# Fitting a nanobody to a helical patch of PqqD

How can a binder cover greasy side chains while satisfying the charged and polar groups beside them? That is the problem at this largely helical site on coenzyme PQQ synthesis protein D (PqqD) from Cytobacillus firmus. Burying hydrocarbon is generally favorable, but polar groups that lose their water need new partners.

Target sequence: MESLRKETKIQINDDVYISRNDHNQLIILNLNTSMYFGLDSVGAVFWEYIKKHENVNAIINQLIQHFNVGEPIIRKDLENLVTQLKNKELVKIVN

Starting nanobody: QVQLVESGGGLVQPGRSLRLSCAASGYDISLYYMAWYRQAPGKQRELVASISPLGSTDYADSVKGRFTISRDNGKNTVYLQMNSLKPEDTAVYYCNVGYGSYWGQGTQVTVSS

A model of the two together, with the target as the first chain:
């Protein structure tokens, strides 16, 4: 599992394609490797904040506000998701 | 209306187990962070366990290894399995749906010889 520091950046890899359906579910595809990952509506919120914010600290703060829950469970969700996205070559970790 | 109903509390001896249930109505728990809190007399309400819609769980240090939170989305119900109970686990236990908006009425757990 990835341990994410506050200053760490999560960068979306080149040639990533995103498809969104009417139920706010995402398919995220690496066009070079054909690896992909599906996200439900909750995971889609995580993806949008990963895409939007500069570092892990900013991402976590927005997720805490969005879901109105404590940092430990949000951090576990983010670390689990980022690990899966990295394994599918959809994102990379930049320290 | 949104309702949370806790059950499964009682009086038990130290070392025994209880399973708490939180039945939800009026919304789909599969989309929310769910939690168990407890409050002992004269103390502040404290987080015991939480479960994420994405599958993650988190526990207070005092209950790690003894308590397990789980959910059954088909029954719209969250559970707290409490093993190896201690007198310091005595409290009213509350179910909470994320956003802090909805609470159950609580169920009393008393651990005493």
């Amino acid at each position: 599992m990835e341990s994410l520091r506050k200053e760490t950046k999560i960068q979306i890899n080149d040639d990533v394609y995103i498809s969104r359906n009417d139920h706010n579910q995402l398919i995220i595809l690496n066009l070079n490797t054909s690896m992909y990952f599906g996200l439900d509506s909750v995971g889609a919120v995580f993806w949008e904040y990963i895409k939007k914010h500069e570092n892990v600290n900013a991402i976590i703060n927005q997720l805490i506000q969005h879901f109105n829950v404590g940092e430990p469970i949000i951090r576990k969700d983010l670390e689990n998701l980022v690990t899966q996205l990295k394994n599918k070559e959809l994102v990379k970790i930049v320290n | 209306q949104v309702q949370l109903v806790e059950s499964g509390g009682g009086l038990v001896q130290p070392g025994r187990s209880l399973r708490l249930s939180c039945a939800a109505s009026g919304y789909d728990i599969s989309l929310y962070y769910m939690a168990w809190y407890r409050q002992a007399p004269g103390k502040q309400r404290e987080l015991v366990a939480s479960i994420s819609p994405l599958g993650s769980t988190d526990y207070a240090d005092s209950v790690k290894g003894r308590f397990t939170i789980s959910r059954d989305n088909g029954k719209n119900t969250v559970y707290l399995q409490m093993n190896s109970l201690k007198p310091e686990d005595t409290a009213v236990y509350y179910c909470n749906v994320g956003y802090g908006s909805y609470w159950g009425q609580g169920t009393q757990v008393t651990v005493s010889s």

All structures and effects here are computed predictions, and no binding has been measured. Numbering runs sequentially along each chain rather than following an antibody scheme. Each variant is made from, and compared with, the incumbent, the best design so far.

## 1. Y33W

Binder Y33, in CDR1, rests against target F67, V69, I73, I74 and D77 and hydrogen-bonds to D77. What does Y33W do to predicted affinity?

Result: It lowers it sharply, and the starting design stays. No reliable binding pose emerges. The larger indole probably cannot match tyrosine's fit or place a donor where the hydroxyl sits.

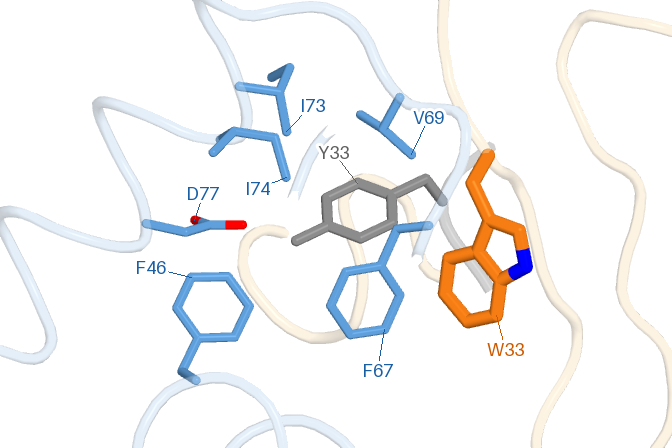
Y33W beside target F67, I73 and D77, with the old side chain gray, the new one orange and target residues blue. In every panel, a dashed line is a polar contact in that particular model; some don't hold up in repeat predictions, and the text doesn't count them.

## 2. L31S

Binder L31, in CDR1, only grazes target S41 and V42. Is L31S an improvement over the incumbent?

Result: Yes, a predicted improvement, and L31S is carried forward. Serine grazes the same residues, but binder G98 gains a backbone hydrogen bond to target N68, and binder Y99 now meets target H66. The benefit may be indirect, through a resettling of CDR3.

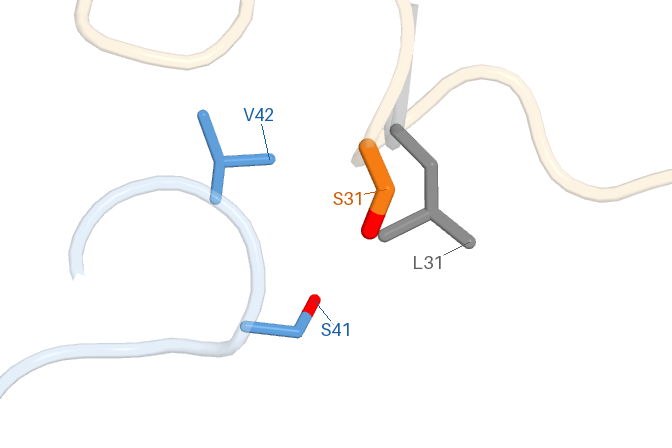
L31S beside target S41 and V42.

## 3. Y33R

Binder Y33 still lies against target F67, V69, I73 and I74 while bonding to D77. With Y33R, is binding tightened or loosened?

Result: Greatly loosened, by the prediction, and the incumbent stands. The variant cannot be placed with confidence. Arginine could in principle pair with aspartate, but its charge likely suits the surrounding hydrocarbon poorly.

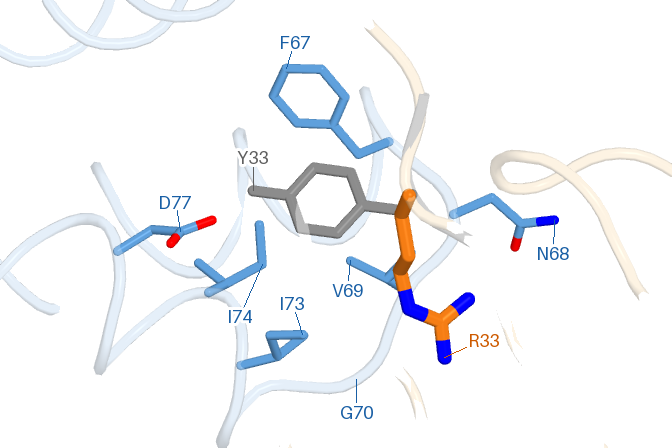
Y33R laid onto the incumbent's pose, near target F67, V69, I73 and D77.

## 4. I51L+S52T

In the binder's CDR2, I51 brushes target I73, while S52 sits against it and hydrogen-bonds to target D77. What does I51L+S52T do to affinity?

Result: Predicted affinity falls steeply, and neither edit is kept. The pose becomes uncertain. Threonine's extra methyl might crowd the bond to target D77, but this variant cannot separate the two edits.

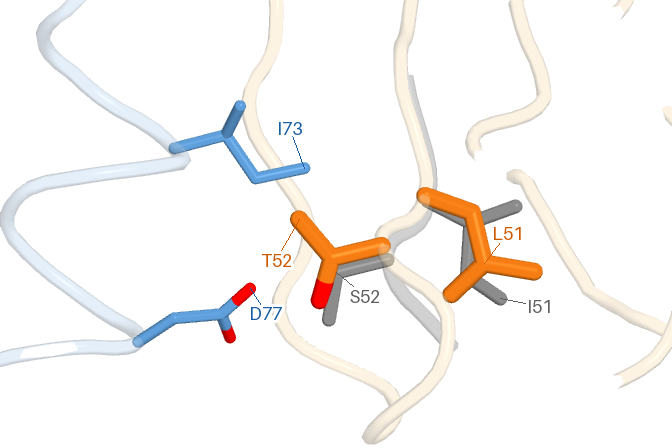
I51L+S52T overlaid on the incumbent's pose, with target I73 and D77.

## 5. Y33W

Binder Y33 retains its contacts with target F67, V69, I73, I74 and D77. Is Y33W an improvement on an incumbent that carries L31S?

Result: No, it is a large predicted step backward and is dropped. Again there is no dependable pose, suggesting that serine at binder position 31 does nothing to accommodate the indole.

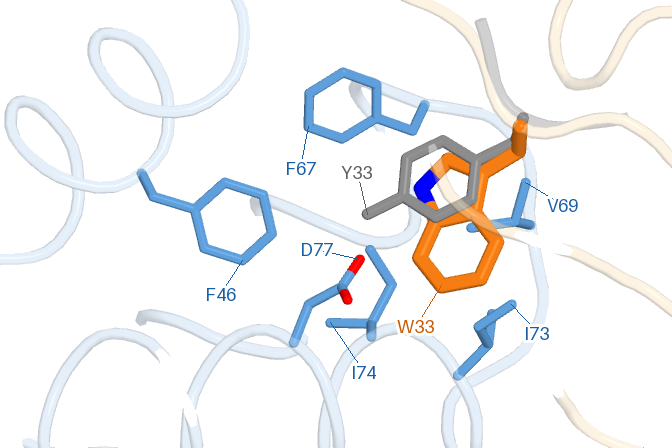
Y33W laid onto the incumbent's pose, among target F46, F67, I73 and D77.

## 6. L54R

Binder L54, in CDR2, nestles against target V42, F46 and D77. With L54R, is binding tightened or loosened?

Result: Much loosened in the model, so leucine stays. No convincing complex forms. Despite nearby target aspartates, a long, charged side chain seems a poor substitute for compact hydrocarbon against valine and phenylalanine.

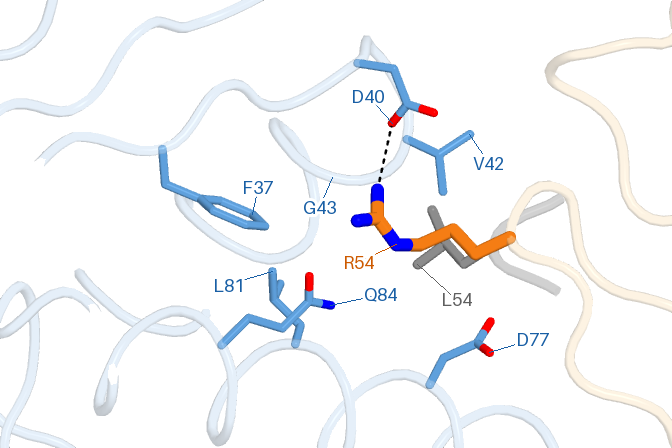
L54R with target D40, V42, D77 and L81.

## 7. L54N

Asparagine is close in size to binder L54, which contacts target V42, F46 and D77. What does L54N do to affinity?

Result: It greatly lowers computed affinity and is discarded. The binder's placement is again unresolved. Together with the arginine result, this suggests that the position needs nonpolar character as well as suitable size.

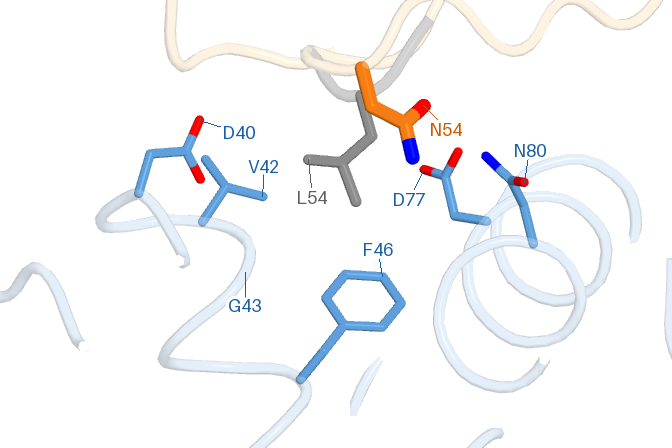
L54N overlaid on the incumbent's pose, near target V42, F46 and D77.

## 8. D58I

Binder D58, in CDR2, forms a salt bridge with target K76. Does D58I improve on the incumbent?

Result: Yes, predicted binding improves, and D58I joins L31S. Isoleucine gives up the bridge and lies against target P72 and I73. Binder S56 gains contact with target K76, while binder Y99 loses its packing against target H66 and F67. Exposed salt bridges are often worth little, so covering hydrocarbon plausibly repays these losses.

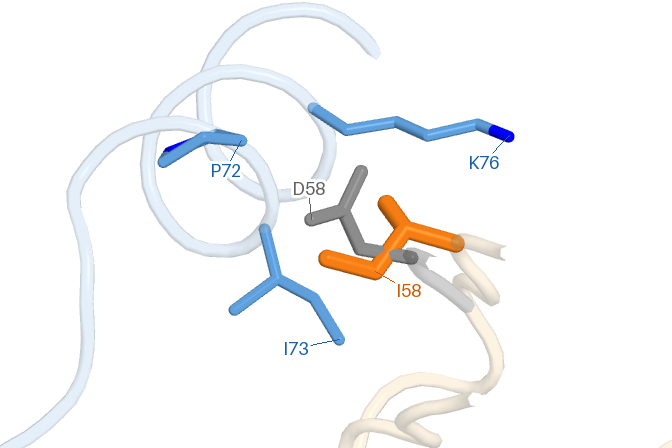
D58I beside target P72, I73 and K76.

## 9. S56T

Binder S56, in CDR2, touches target K76 and hydrogen-bonds to target D77 and N80. With S56T, is binding tightened or loosened?

Result: Loosened, by the look of the model, and serine remains. Threonine keeps the same contacts, so they do not explain the loss. Its methyl may make the geometry less comfortable.

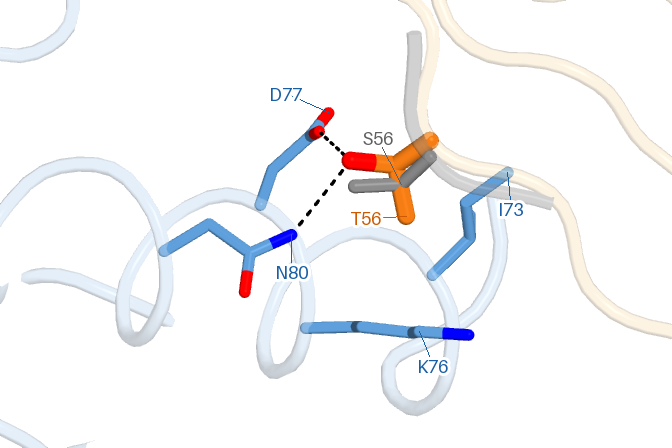
S56T with target K76, D77 and N80.

## 10. I58Y

Binder I58 covers target P72 and I73. What does I58Y do to affinity?

Result: It lowers expected affinity, leaving the incumbent unchanged. Tyrosine reaches both target residues, so no lost partner accounts for this. A flat ring may fit them less snugly than a branched chain.

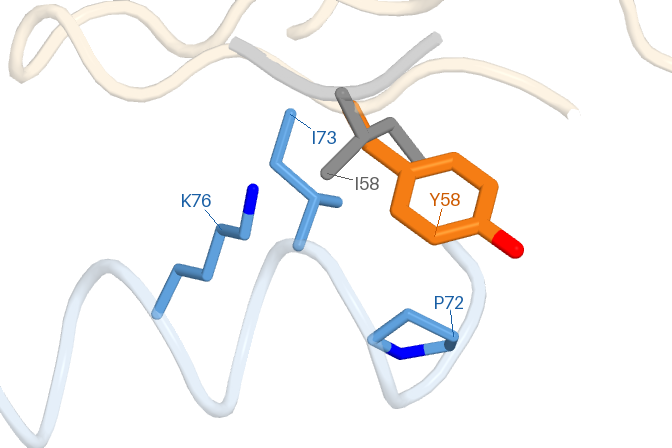
I58Y beside target P72, I73 and K76.

## 11. I58M

Methionine offers an unbranched alternative to binder I58 against target P72 and I73. Is I58M an improvement?

Result: No, it is a predicted step backward and is set aside. Methionine meets target I73 but loses P72. Its flexible chain probably covers this surface less effectively.

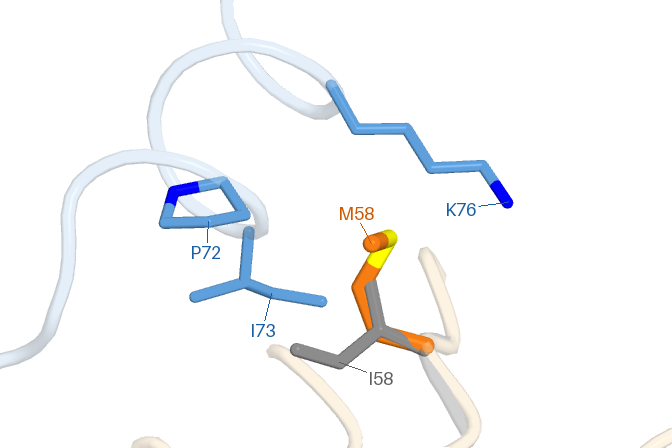
I58M near target P72, I73 and K76.

## 12. I58P

Binder I58 rests on target P72 and I73, next to binder T57, whose backbone hydrogen-bonds to target K76. With I58P, is binding tightened or loosened?

Result: Modelled binding is far looser, so isoleucine stays. Proline contacts only target I73, the neighboring backbone bond disappears, and binder Y33 loses target I74. Proline's ring likely distorts the backbone, spreading the damage beyond one position.

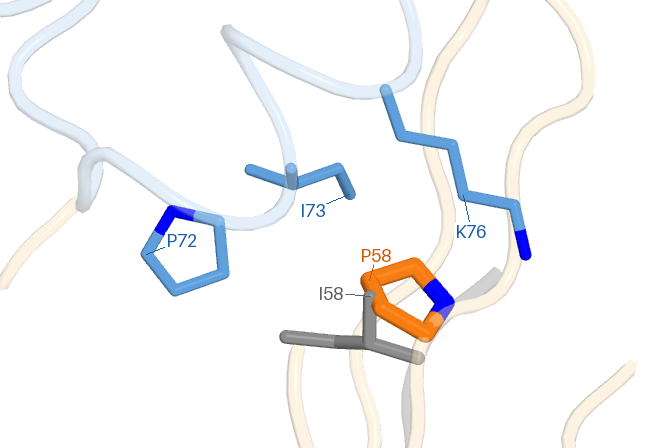
I58P with target P72, I73 and K76.

## 13. S56K

Binder S56 lies against target K76 and bonds to target D77 and N80. What does S56K do to affinity?

Result: Predicted affinity drops heavily, and the edit is rejected. No trustworthy pose remains. Lysine is probably too long to replace serine's bonds, and target K76 may repel it.

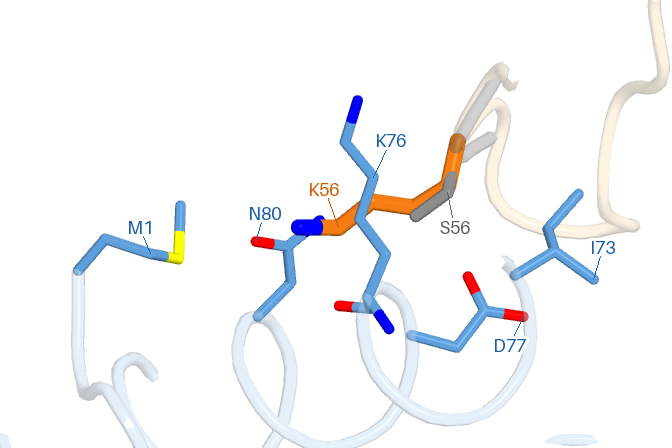
S56K laid onto the incumbent's pose, near target K76, D77 and N80.

## 14. I51L+S101N

Binder I51 lightly touches target I73, and binder S101, in CDR3, hydrogen-bonds to target N68. Is I51L+S101N an improvement over the incumbent?

Result: Yes, a computed improvement, and both edits are kept. Binder L51 still only brushes target I73, while binder N101 grazes target N68 without the hydrogen bond. These contacts do not explain the gain, and neither edit can be credited alone. Tolerance of I51L here hints that S52T is the trouble in variant 4.

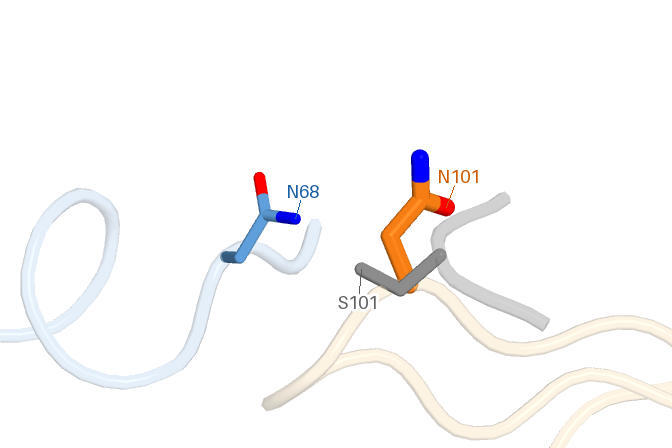
S101N beside target N68.

## 15. Y33L

Binder Y33 spans target F67, V69, I73 and I74 and hydrogen-bonds to target D77. With Y33L, is binding tightened or loosened?

Result: Severely loosened, according to the prediction, and tyrosine stays. The variant has no credible pose. Leucine is hydrophobic but lacks the ring and hydroxyl. Alongside tryptophan and arginine, it suggests that tyrosine's particular combination of shape and bonding matters.

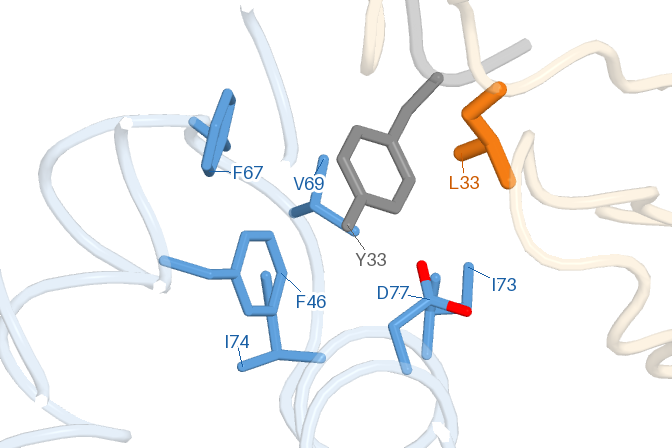
Y33L among target F67, V69, I73, I74 and D77.

## 16. P53L

Binder P53, in CDR2, leans on target V42. What does P53L do to affinity?

Result: It lowers modelled affinity drastically, and the incumbent holds. The binding arrangement is left in doubt. Proline may shape the turn that positions binder S52 and L54, or leucine may simply be too bulky.

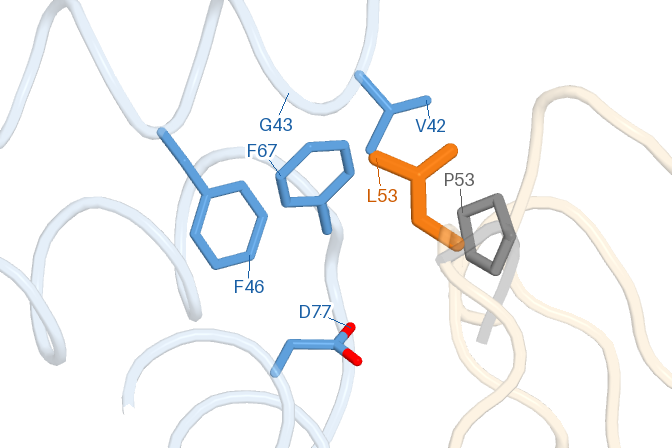
P53L overlaid on the incumbent's pose, with target V42, F46 and F67.

## What this target wants

The best design is variant 14, carrying L31S+I51L+D58I+S101N. It is predicted to bind far better than the start, with a confidently modelled interface.

Final sequence: QVQLVESGGGLVQPGRSLRLSCAASGYDISSYYMAWYRQAPGKQRELVASLSPLGSTIYADSVKGRFTISRDNGKNTVYLQMNSLKPEDTAVYYCNVGYGNYWGQGTQVTVSS

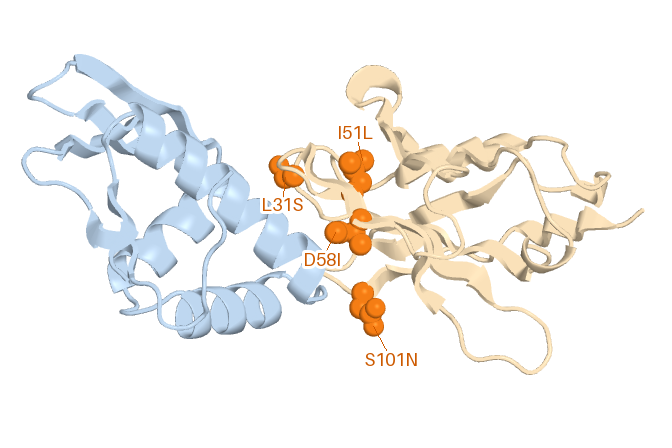
The final complex, with the target pale blue, the binder pale orange and side chains that differ from the start as orange spheres.

The predictions favor hydroxyl groups around target D77, flanked by close-fitting hydrocarbon. Tyrosine at binder position 33 supplies both, bonding to that aspartate while covering target F67, V69, I73 and I74. Binder S52 and S56 add small hydroxyl side chains, although position 52 is never tested alone.

For the nonpolar surfaces, the predictions favor binder P53 against target V42, binder L54 against target V42 and F46, and binder I58 against target P72 and I73, even at the cost of a salt bridge. The backbones of binder T57 and G98 bond to target K76 and N68, respectively. At the margins, binder S31 and the L51 and N101 pair are preferred for less clear reasons.

The predictions argue against replacing the binder's Y33 or P53, putting charged or polar groups at position 54, enlarging S56, or trading I58 for tyrosine, methionine or especially proline.